Target, the universal stress protein UspA from Methanomicrobia (possibly a single domain of it): MTVALTGQEGKTLGFLLRGRLTEADYTEVLLPALDAAIDQHEEIRVLLQVKDFEGWTVGGAWEDLTNWPKWRQIERMAVVTDESWDTVMTWMMKVFAGLTDMDLQFFREERLAEAWDWLHRPEA

Starting nanobody: QVQLQESGGGLVQAGGSLRLSCTTSGLTFSVRTMSWFRQAPGEEREFVGAIRKSGGSTDYADSVKGRFTISRDNAKNTFYLQMNSLKTEDTAVYYCAALVSLEGDEGVSRFYWGQGTQVTVSS

The predicted pose of the binder on its target:
């Protein structure tokens, strides 16, 4: 089990991503959950807690993931991880290259509560 | 506040070379990763390459490997994108983007974007 929804409060969703993310993980779990929240709230905020990160499986669905048009409706994303920062950042850059309006911040694992606080702050 | 300024864009013939610069400024901070992106008209912004603080390792998109090189000059707070063997397909606005940690808050990093510089490759 490599992707789990860990909570939702209003337009803010949390996920735990563990290990290597498969095509099924992002096509059957991650994107459908994000899509449902966007249908309900129009714009959303996301926390990704990443543990034991081993990358994403680059397969036939990779272009669908990287070109998913609703990434533009994620206004803030907090990535929480103490491990593999270089690897996680590289993955995030490859996925989110076209998203100039998303406010993306990285937090170490001990800052998890701070990441949630930041996601809940009103717009500046 | 961290600010990024690109420079060095312009018009160049296919097969030519061009070097872009990205200068960082602001209060005390550390650049963890400097990245270059590009966006052609009507296209989504795409990753070009990155250089990391740790070990100075680099990563490049397949479309530019062997032709583009990223480097840094810490004394000038400047990062470079050397573009060789340019093709008309390389025509785009080029952006630098930095993942930055502020001094005293190393547990949080944020992306900052430059304003972009136009590169036009003529045949």
């Amino acid at each position: 089990m490599t992707v789990a929804l860990t909570g939702q409060e209003g337009k803010t969703l949390g996920f735990l991503l563990r290990g290597r993310l498969t095509e099924a993980d992002y096509t059957e779990v991650l994107l459908p959950a994000l899509d449902a929240a966007i249908d309900q709230h129009e714009e959303i905020r996301v926390l990704l807690q990443v543990k034991d990160f081993e990358g994403w499986t680059v397969g036939g669905a990779w272009e669908d993931l990287t070109n998913w048009p609703k990434w533009r409706q994620i206004e803030r994303m907090a990535v929480v991880t103490d491990e593999s920062w270089d690897t996680v950042m590289t993955w995030m850059m490859k996925v989110f290259a076209g998203l100039t309006d998303m406010d993306l911040q990285f937090f170490r694992e001990e800052r998890l509560a701070e990441a949630w606080d930041w996601l809940h702050r009103p717009e500046a | 506040q961290v600010q990024l300024q690109e420079s060095g864009g312009g018009l160049v013939q296919a097969g030519g070379s061009l070097r872009l610069s990205c200068t960082t400024s602001g209060l005390t901070f550390s650049v963890r990763t400097m990245s270059w992106f590009r966006q052609a008209p009507g296209e989504e912004r795409e990753f070009v390459g990155a250089i990391r603080k740790s070990g100075g390792s680099t990563d490049y998109a397949d479309s530019v490997k062997g032709r583009f090189t990223i480097s840094r000059d810490n004394a000038k707070n400047t990062f470079y994108l050397q573009m060789n063997s340019l093709k008309t397909e390389d025509t785009a606005v080029y952006y630098c983007a930095a993942l930055v940690s502020l001094e005293g808050d190393e547990g949080v990093s944020r992306f900052y974007w430059g304003q972009g510089t136009q590169v036009t490759v003529s045949s």

The site combines a helical surface, including the target's W85, M89, M93, K94 and A97, with a strand running from L104 to R108 and the nearby R111. The binder's CDR3 lies along the strand, while CDR1, CDR2 and part of the framework face the helical surface. Numbering is sequential along each chain, with no antibody scheme applied.

None of these nanobodies has been made or assayed, so all structures and binding effects are predictions. Each step makes substitutions in the incumbent, the best design so far, and is compared with it.

## Step 1: positions 107 and 109

G107->D/S109->H ranks far better than the starting design. Both CDR3 positions keep their backbone hydrogen bonds, to the target's R108 and F106 respectively. Where glycine had no side chain, D107 rests against target R108 and R111 and forms a salt bridge with R111. H109 adds contact with target W85. Elsewhere, binder R32 reaches target M89, and binder F111 gains a backbone hydrogen bond to target L104.

An acid beside arginines and a ring beside tryptophan are both plausible gains, but their shares cannot be separated. The pair becomes the incumbent.

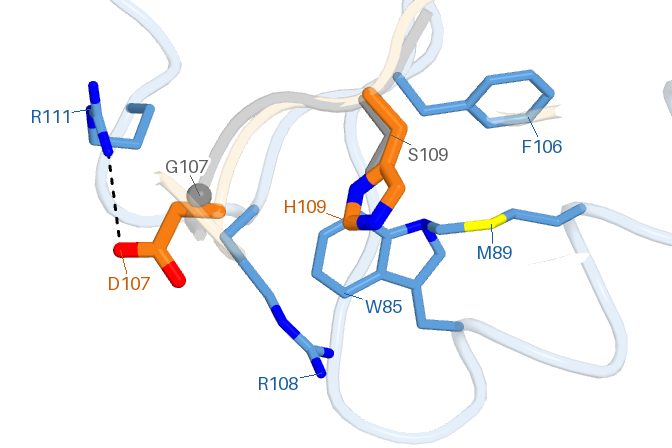
G107->D/S109->H near target W85, F106, R108 and R111, with old side chains in gray, new ones in orange and target residues in blue. The close-ups each come from a single predicted structure, whose polar contacts are dashed; the text goes by what most predictions agree on, which may be fewer bonds.

## Step 2: position 52

R52->N is expected to hurt binding. In CDR2, R52 hydrogen-bonds to the target's T90, whereas the shorter asparagine makes no lasting contact. The binder's framework gains a salt bridge from E44 to target R72 and a contact from R45 to target T100, apparently without making up the difference. The incumbent stays.

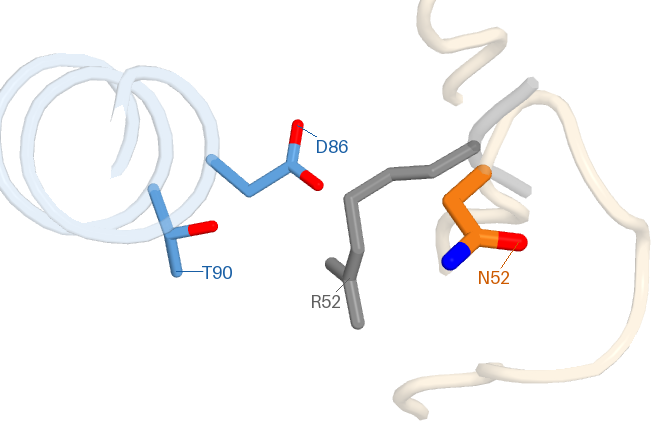
R52->N beside target D86 and T90.

## Step 3: positions 107 and 108

D107->S/V108->A ranks much worse and is dropped. No reliable binding pose emerges, so only the old contacts can guide an explanation. Serine lacks the charge that pairs D107 with the target's R111, and alanine offers less nonpolar surface than V108 presents to the target's F107. Either loss could loosen CDR3.

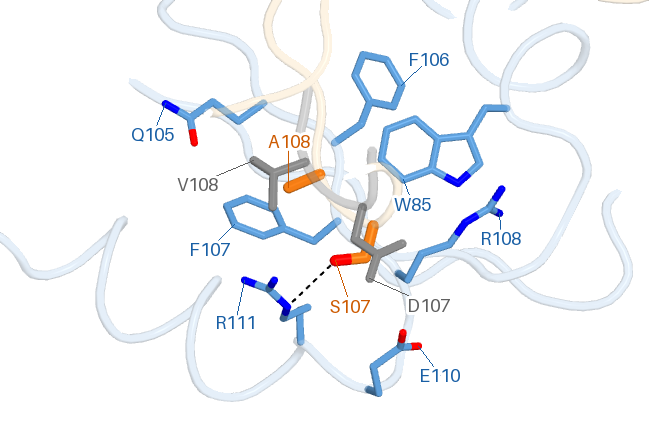
D107->S/V108->A along target Q105 to R108, with W85, E110 and R111.

## Step 4: positions 35 and 108

With S35->G/V108->A, predicted affinity is far lower, and the incumbent is retained. Again the complex cannot be modelled with confidence. S35 in CDR1 only grazes the target's M93, while V108 sits against target F107. The alanine shared with step 3 casts suspicion on shrinking the valine, although it is never tried alone and glycine could also unsettle the binder's fold.

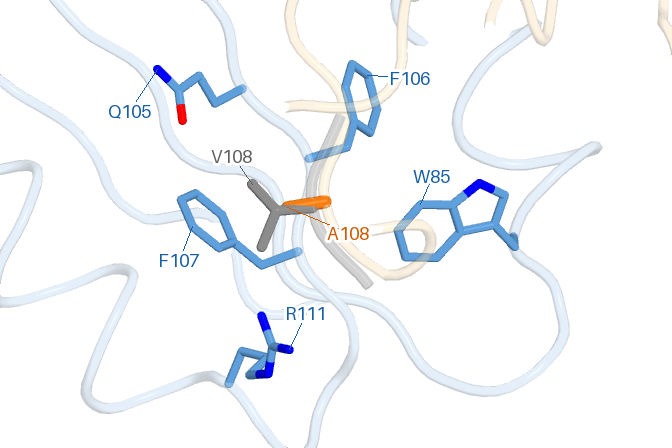
V108->A near target Q105, F106 and F107.

## Step 5: positions 33 and 107

T33->V/D107->N is inferior by the score and is not kept. V33 in CDR1 touches the target's M93 as threonine did. N107 preserves the backbone bond and side-chain packing, but exchanges the salt bridge with target R111 for a hydrogen bond to target E110. Binder R52 also gains contact with target D86. The lost charge is a likely cause, though the valine may contribute.

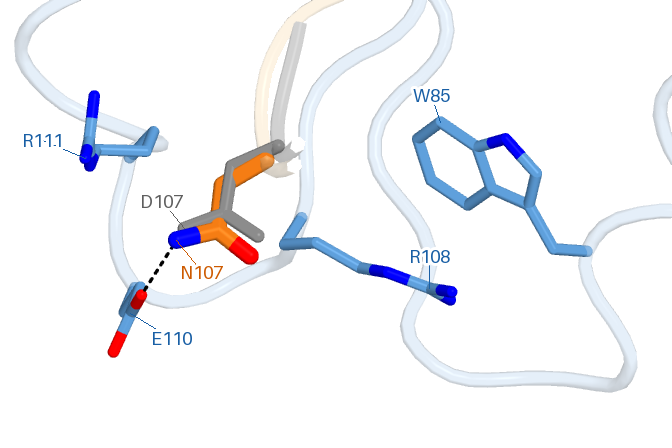
D107->N among target R108, E110 and R111.

## Step 6: position 111

F111->L is expected to help. Phenylalanine at this CDR3 position contacts the target's M93 and makes a backbone hydrogen bond to L104. Leucine keeps both and also nestles against target A97 and L104, while binder F37 gains contact with M93. The smaller, branched side chain seems to fit this nonpolar patch between helix and strand better than a flat ring. L111 joins the incumbent.

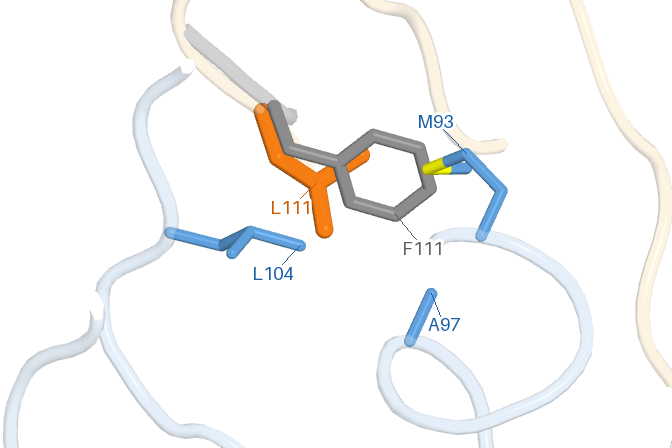
F111->L with target M93, A97 and L104.

## Step 7: position 105

Predicted affinity falls with D105->E, so aspartate stays. D105 in CDR3 forms a salt bridge with the target's R111. Glutamate has the same charge, but loses that pairing and sits near the target's negative E114. The extra methylene appears to put the acid in the wrong place.

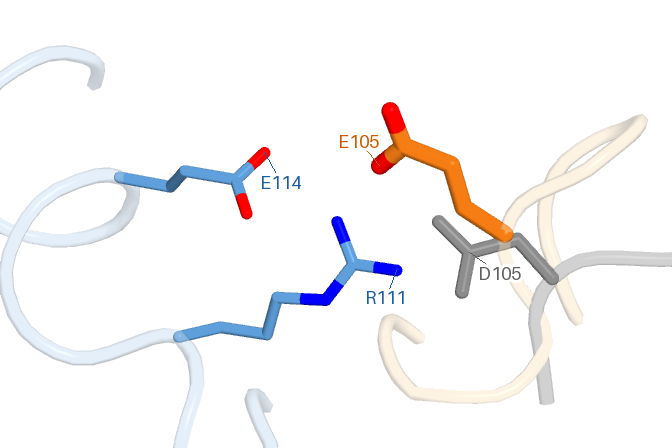
D105->E near target R111 and E114.

## Step 8: positions 105 and 107

D105->Q/D107->E ranks far below the incumbent and is discarded. Neutral Q105 in the binder merely brushes target R111 and E114, with no salt bridge. E107 retains the backbone bond to target R108 and the salt bridge to R111, but no longer lies snugly against R111 and brings its charge close to target E110. As in step 7, a longer acid seems poorly suited to arginines flanked by glutamates, though here either substitution could be responsible.

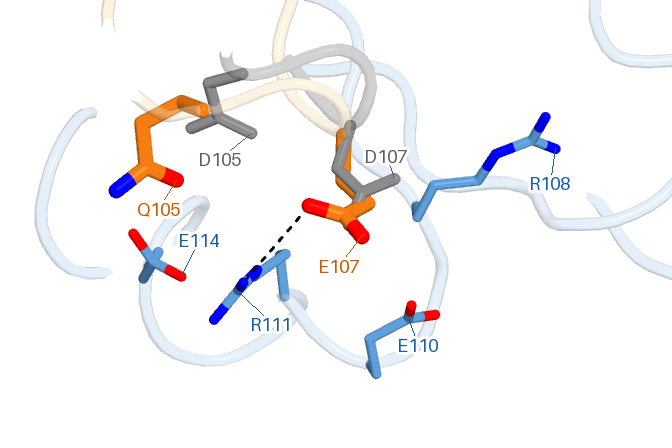
D105->Q/D107->E among target R108, E110, R111 and E114.

## Step 9: position 107

D107->P is expected to hurt badly and is rejected. The model finds no trustworthy pose. Aspartate meets the target's R108 through its backbone and R111 through its charge. Proline is uncharged, has no backbone NH and restricts the loop's shape, so it could disrupt both kinds of interaction.

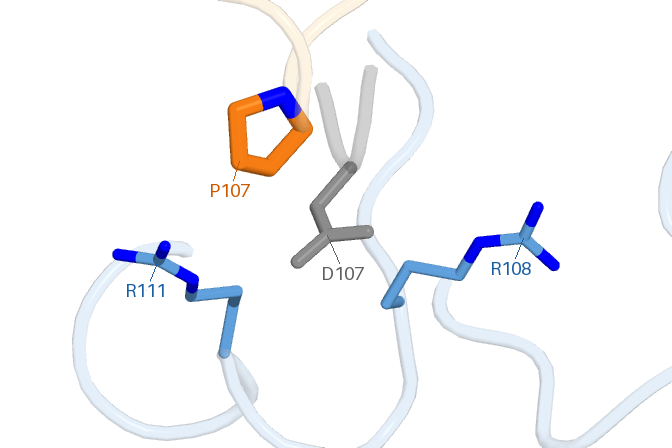
D107->P beside target R108 and R111.

## Step 10: positions 33 and 52

T33->S/R52->N is superior by the score, and both substitutions are carried forward. Neither threonine nor serine at 33 holds a steady contact in this background, and N52 again gives up the hydrogen bond to target T90. The gain appears in the framework, where binder R45 hydrogen-bonds to the backbone of target T100.

The local contacts do not explain the result. R52->N alone ranked worse in step 2, but that design also lacked L111, so serine cannot simply take the credit.

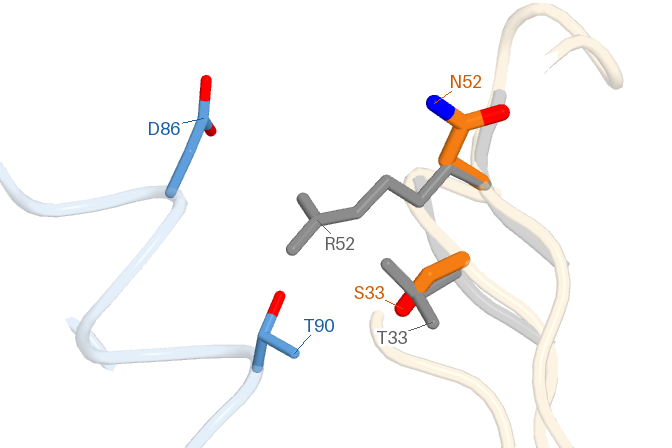
T33->S/R52->N with target D86 and T90.

## Step 11: positions 108 and 110

V108->W/R110->Y gives much lower predicted affinity, leaving the incumbent in place. No dependable pose is obtained. The binder's V108 and R110 normally lie against target F107 and Q105, and bulky aromatics may keep the strands too far apart to pair. Which ring matters more is unresolved.

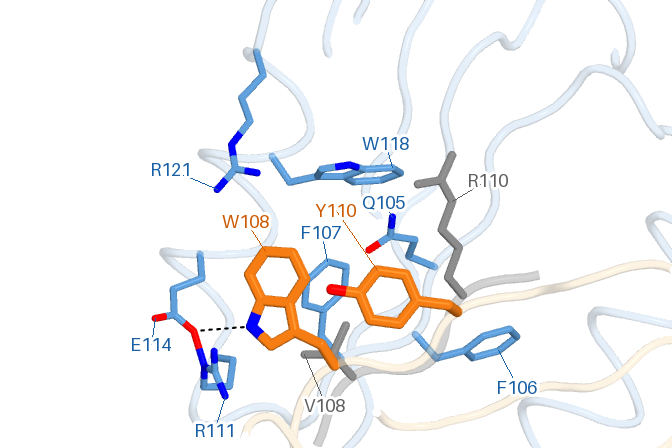
V108->W/R110->Y near target Q105, F106, F107 and W118.

## Step 12: position 59

D59->G ranks worse and is set aside. D59 in CDR2 lies against the target's K94 and forms a salt bridge with it, and glycine loses both interactions. Binder R32 also ends up near the like-charged target R108. The result suggests that K94 is a useful partner for an acid.

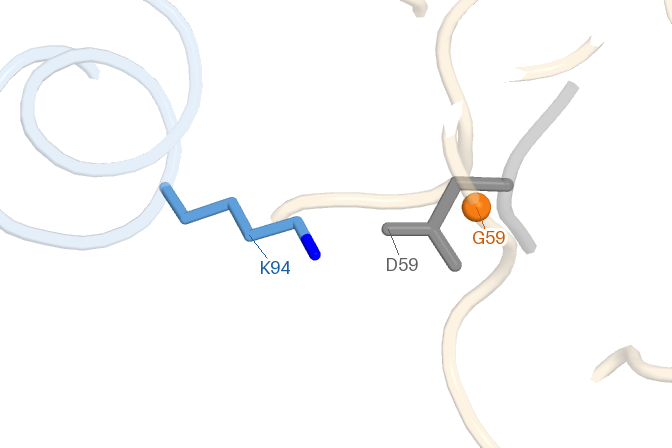
D59->G opposite target K94.

## Step 13: positions 35 and 59

By the score, S35->L/D59->Q is far inferior, and neither is kept. L35 makes fuller contact with the target's M93 than serine did, but Q59 leaves target K94 and touches T90 instead. In the framework, binder F37 loses target G98, and binder R45 loses its hydrogen bond to T100 and salt bridge to D101. Removing the acid is consistent with step 12, and the bulkier leucine may also push the framework away.

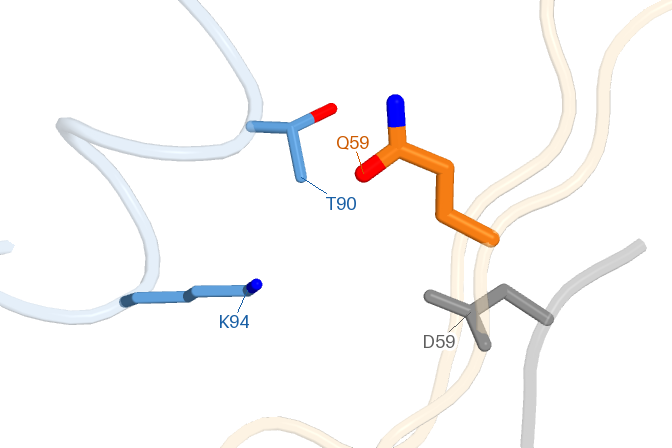
D59->Q with target T90 and K94.

## Step 14: positions 109 and 110

H109->F/R110->I leaves predicted affinity about the same, so the incumbent stands. F109 keeps the backbone bond to target F106 and the contact with W85, and extends to M89, which binder R32 stops touching. I110 lies against target Q105 as arginine did. The contact with M89 may simply have changed hands, and either ring seems acceptable at 109.

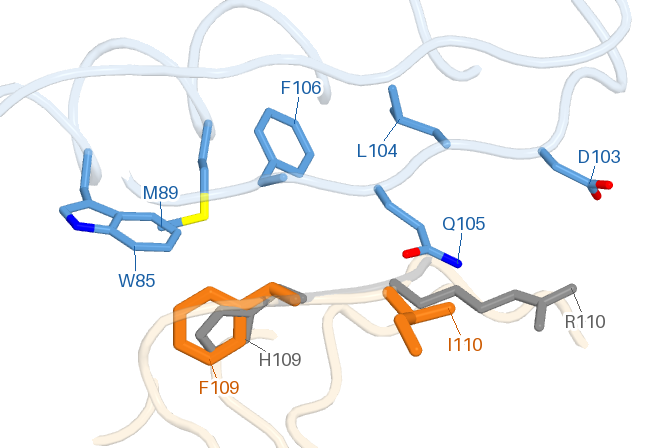
H109->F/R110->I with target W85, M89, Q105 and F106.

## Step 15: position 110

R110->L ranks level with the incumbent and is not adopted. Leucine preserves the contact with the target's Q105. Together with step 14, this suggests that the position needs little more than an aliphatic stretch of side chain, and that the positive charge is dispensable.

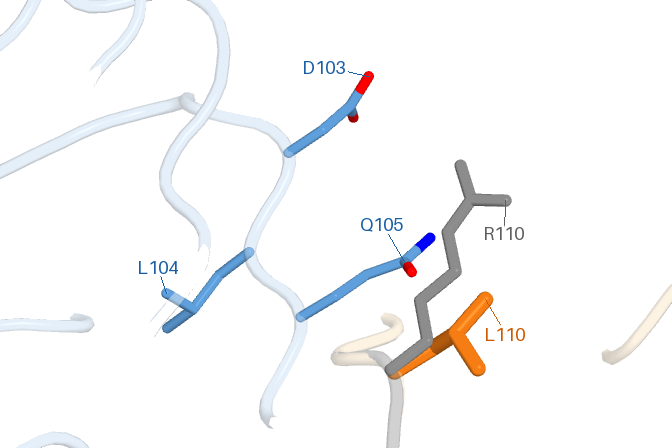
R110->L beside target D103, L104 and Q105.

## Step 16: position 107

D107->T lowers predicted affinity, and aspartate is retained. In the current incumbent, D107 forms salt bridges with both target R108 and R111. Threonine keeps the backbone bond and packing, but offers only a hydrogen bond to R111 in their place. With so much else preserved, this single substitution is the clearest evidence that the charge matters.

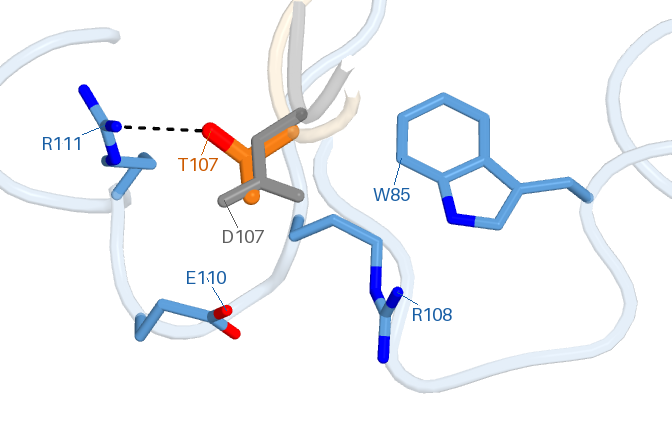
D107->T among target R108, E110 and R111.

## Step 17: positions 107 and 111

D107->Y/L111->M is expected to hurt greatly and goes no further. Y107 keeps the backbone bond and spreads across target R108, E110 and R111, but forms no salt bridge. M111 reproduces leucine's contacts with target M93 and L104. Binder W113 gains target T100, while binder F37 loses G98 and binder R45 loses its links to T100 and D101. Broader packing apparently does not replace the acid, although methionine may share the blame.

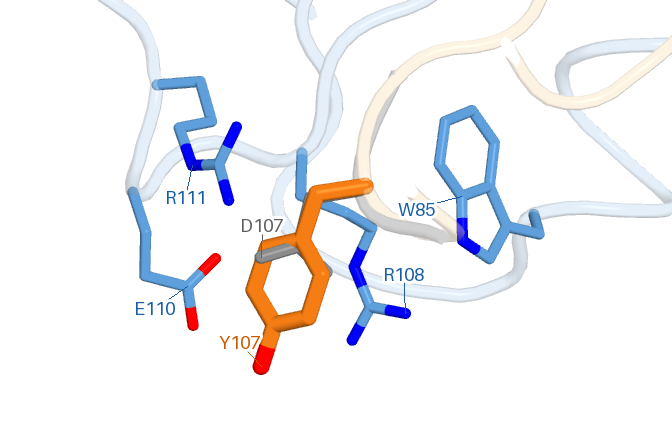
D107->Y with target W85, R108, E110 and R111.

## Step 18: positions 32 and 99

R32->K/L99->V ranks much worse, and the incumbent holds. K32 in CDR1 still touches the target's M89 but lacks arginine's salt bridge with D86. V99 in CDR3 meets target M89, M93 and F106 just as leucine does, though perhaps less fully. Binder R45 loses its hydrogen bond to target T100, and binder D107 now lies near target E110. Both substitutions look conservative, but shorter reach at either position could account for the drop.

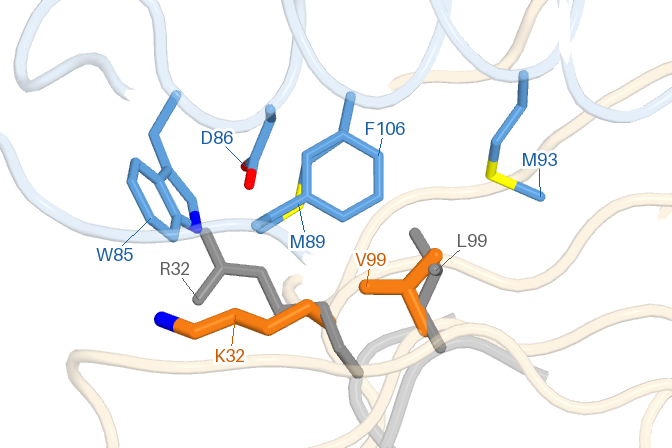
R32->K/L99->V with target D86, M89, M93 and F106.

## The resulting design and what the target favors

The best design is the one from step 10, carrying T33->S/R52->N/G107->D/S109->H/F111->L. It ranks far better than the start, and its interface is predicted with confidence.

Its sequence: QVQLQESGGGLVQAGGSLRLSCTTSGLTFSVRSMSWFRQAPGEEREFVGAINKSGGSTDYADSVKGRFTISRDNAKNTFYLQMNSLKTEDTAVYYCAALVSLEGDEDVHRLYWGQGTQVTVSS

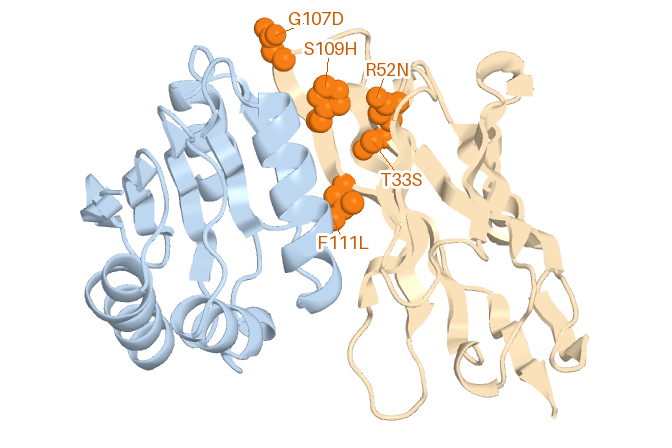
The whole final complex, with the target in pale blue, the binder in pale orange and side chains that differ from the start as orange spheres.

The predictions favor a CDR3 that pairs with the target's strand, with backbone hydrogen bonds from binder 107, 109 and 111 to target R108, F106 and L104. They favor short acids at the charged end: D107 against target R108 and R111, and D105 against R111. Longer acids approach the target's E110 or E114, and every design that replaces either aspartate ranks worse.

The nonpolar contacts appear to need the right size: valine at binder 108 against target F107, a ring at 109 against W85, and leucine at 111 beside M93 and L104. Binder L99, which covers target M89, M93 and F106, is worth keeping, although the evidence for it and for V108 comes from paired substitutions. Binder 110 tolerates arginine, leucine or isoleucine.

Around this core, the predictions favor an acid at binder 59 for target K94, and probably arginine at 32 for D86. Binder F37 and R45 hold the target's G98, T100 and D101, contacts that disappear in some of the poorest designs. The benefit of S33 with N52 remains unexplained, so they are best kept together. The changes to avoid are proline at binder 107, neutralizing or lengthening the aspartates, and, less certainly, large changes of size at binder 35 or 108.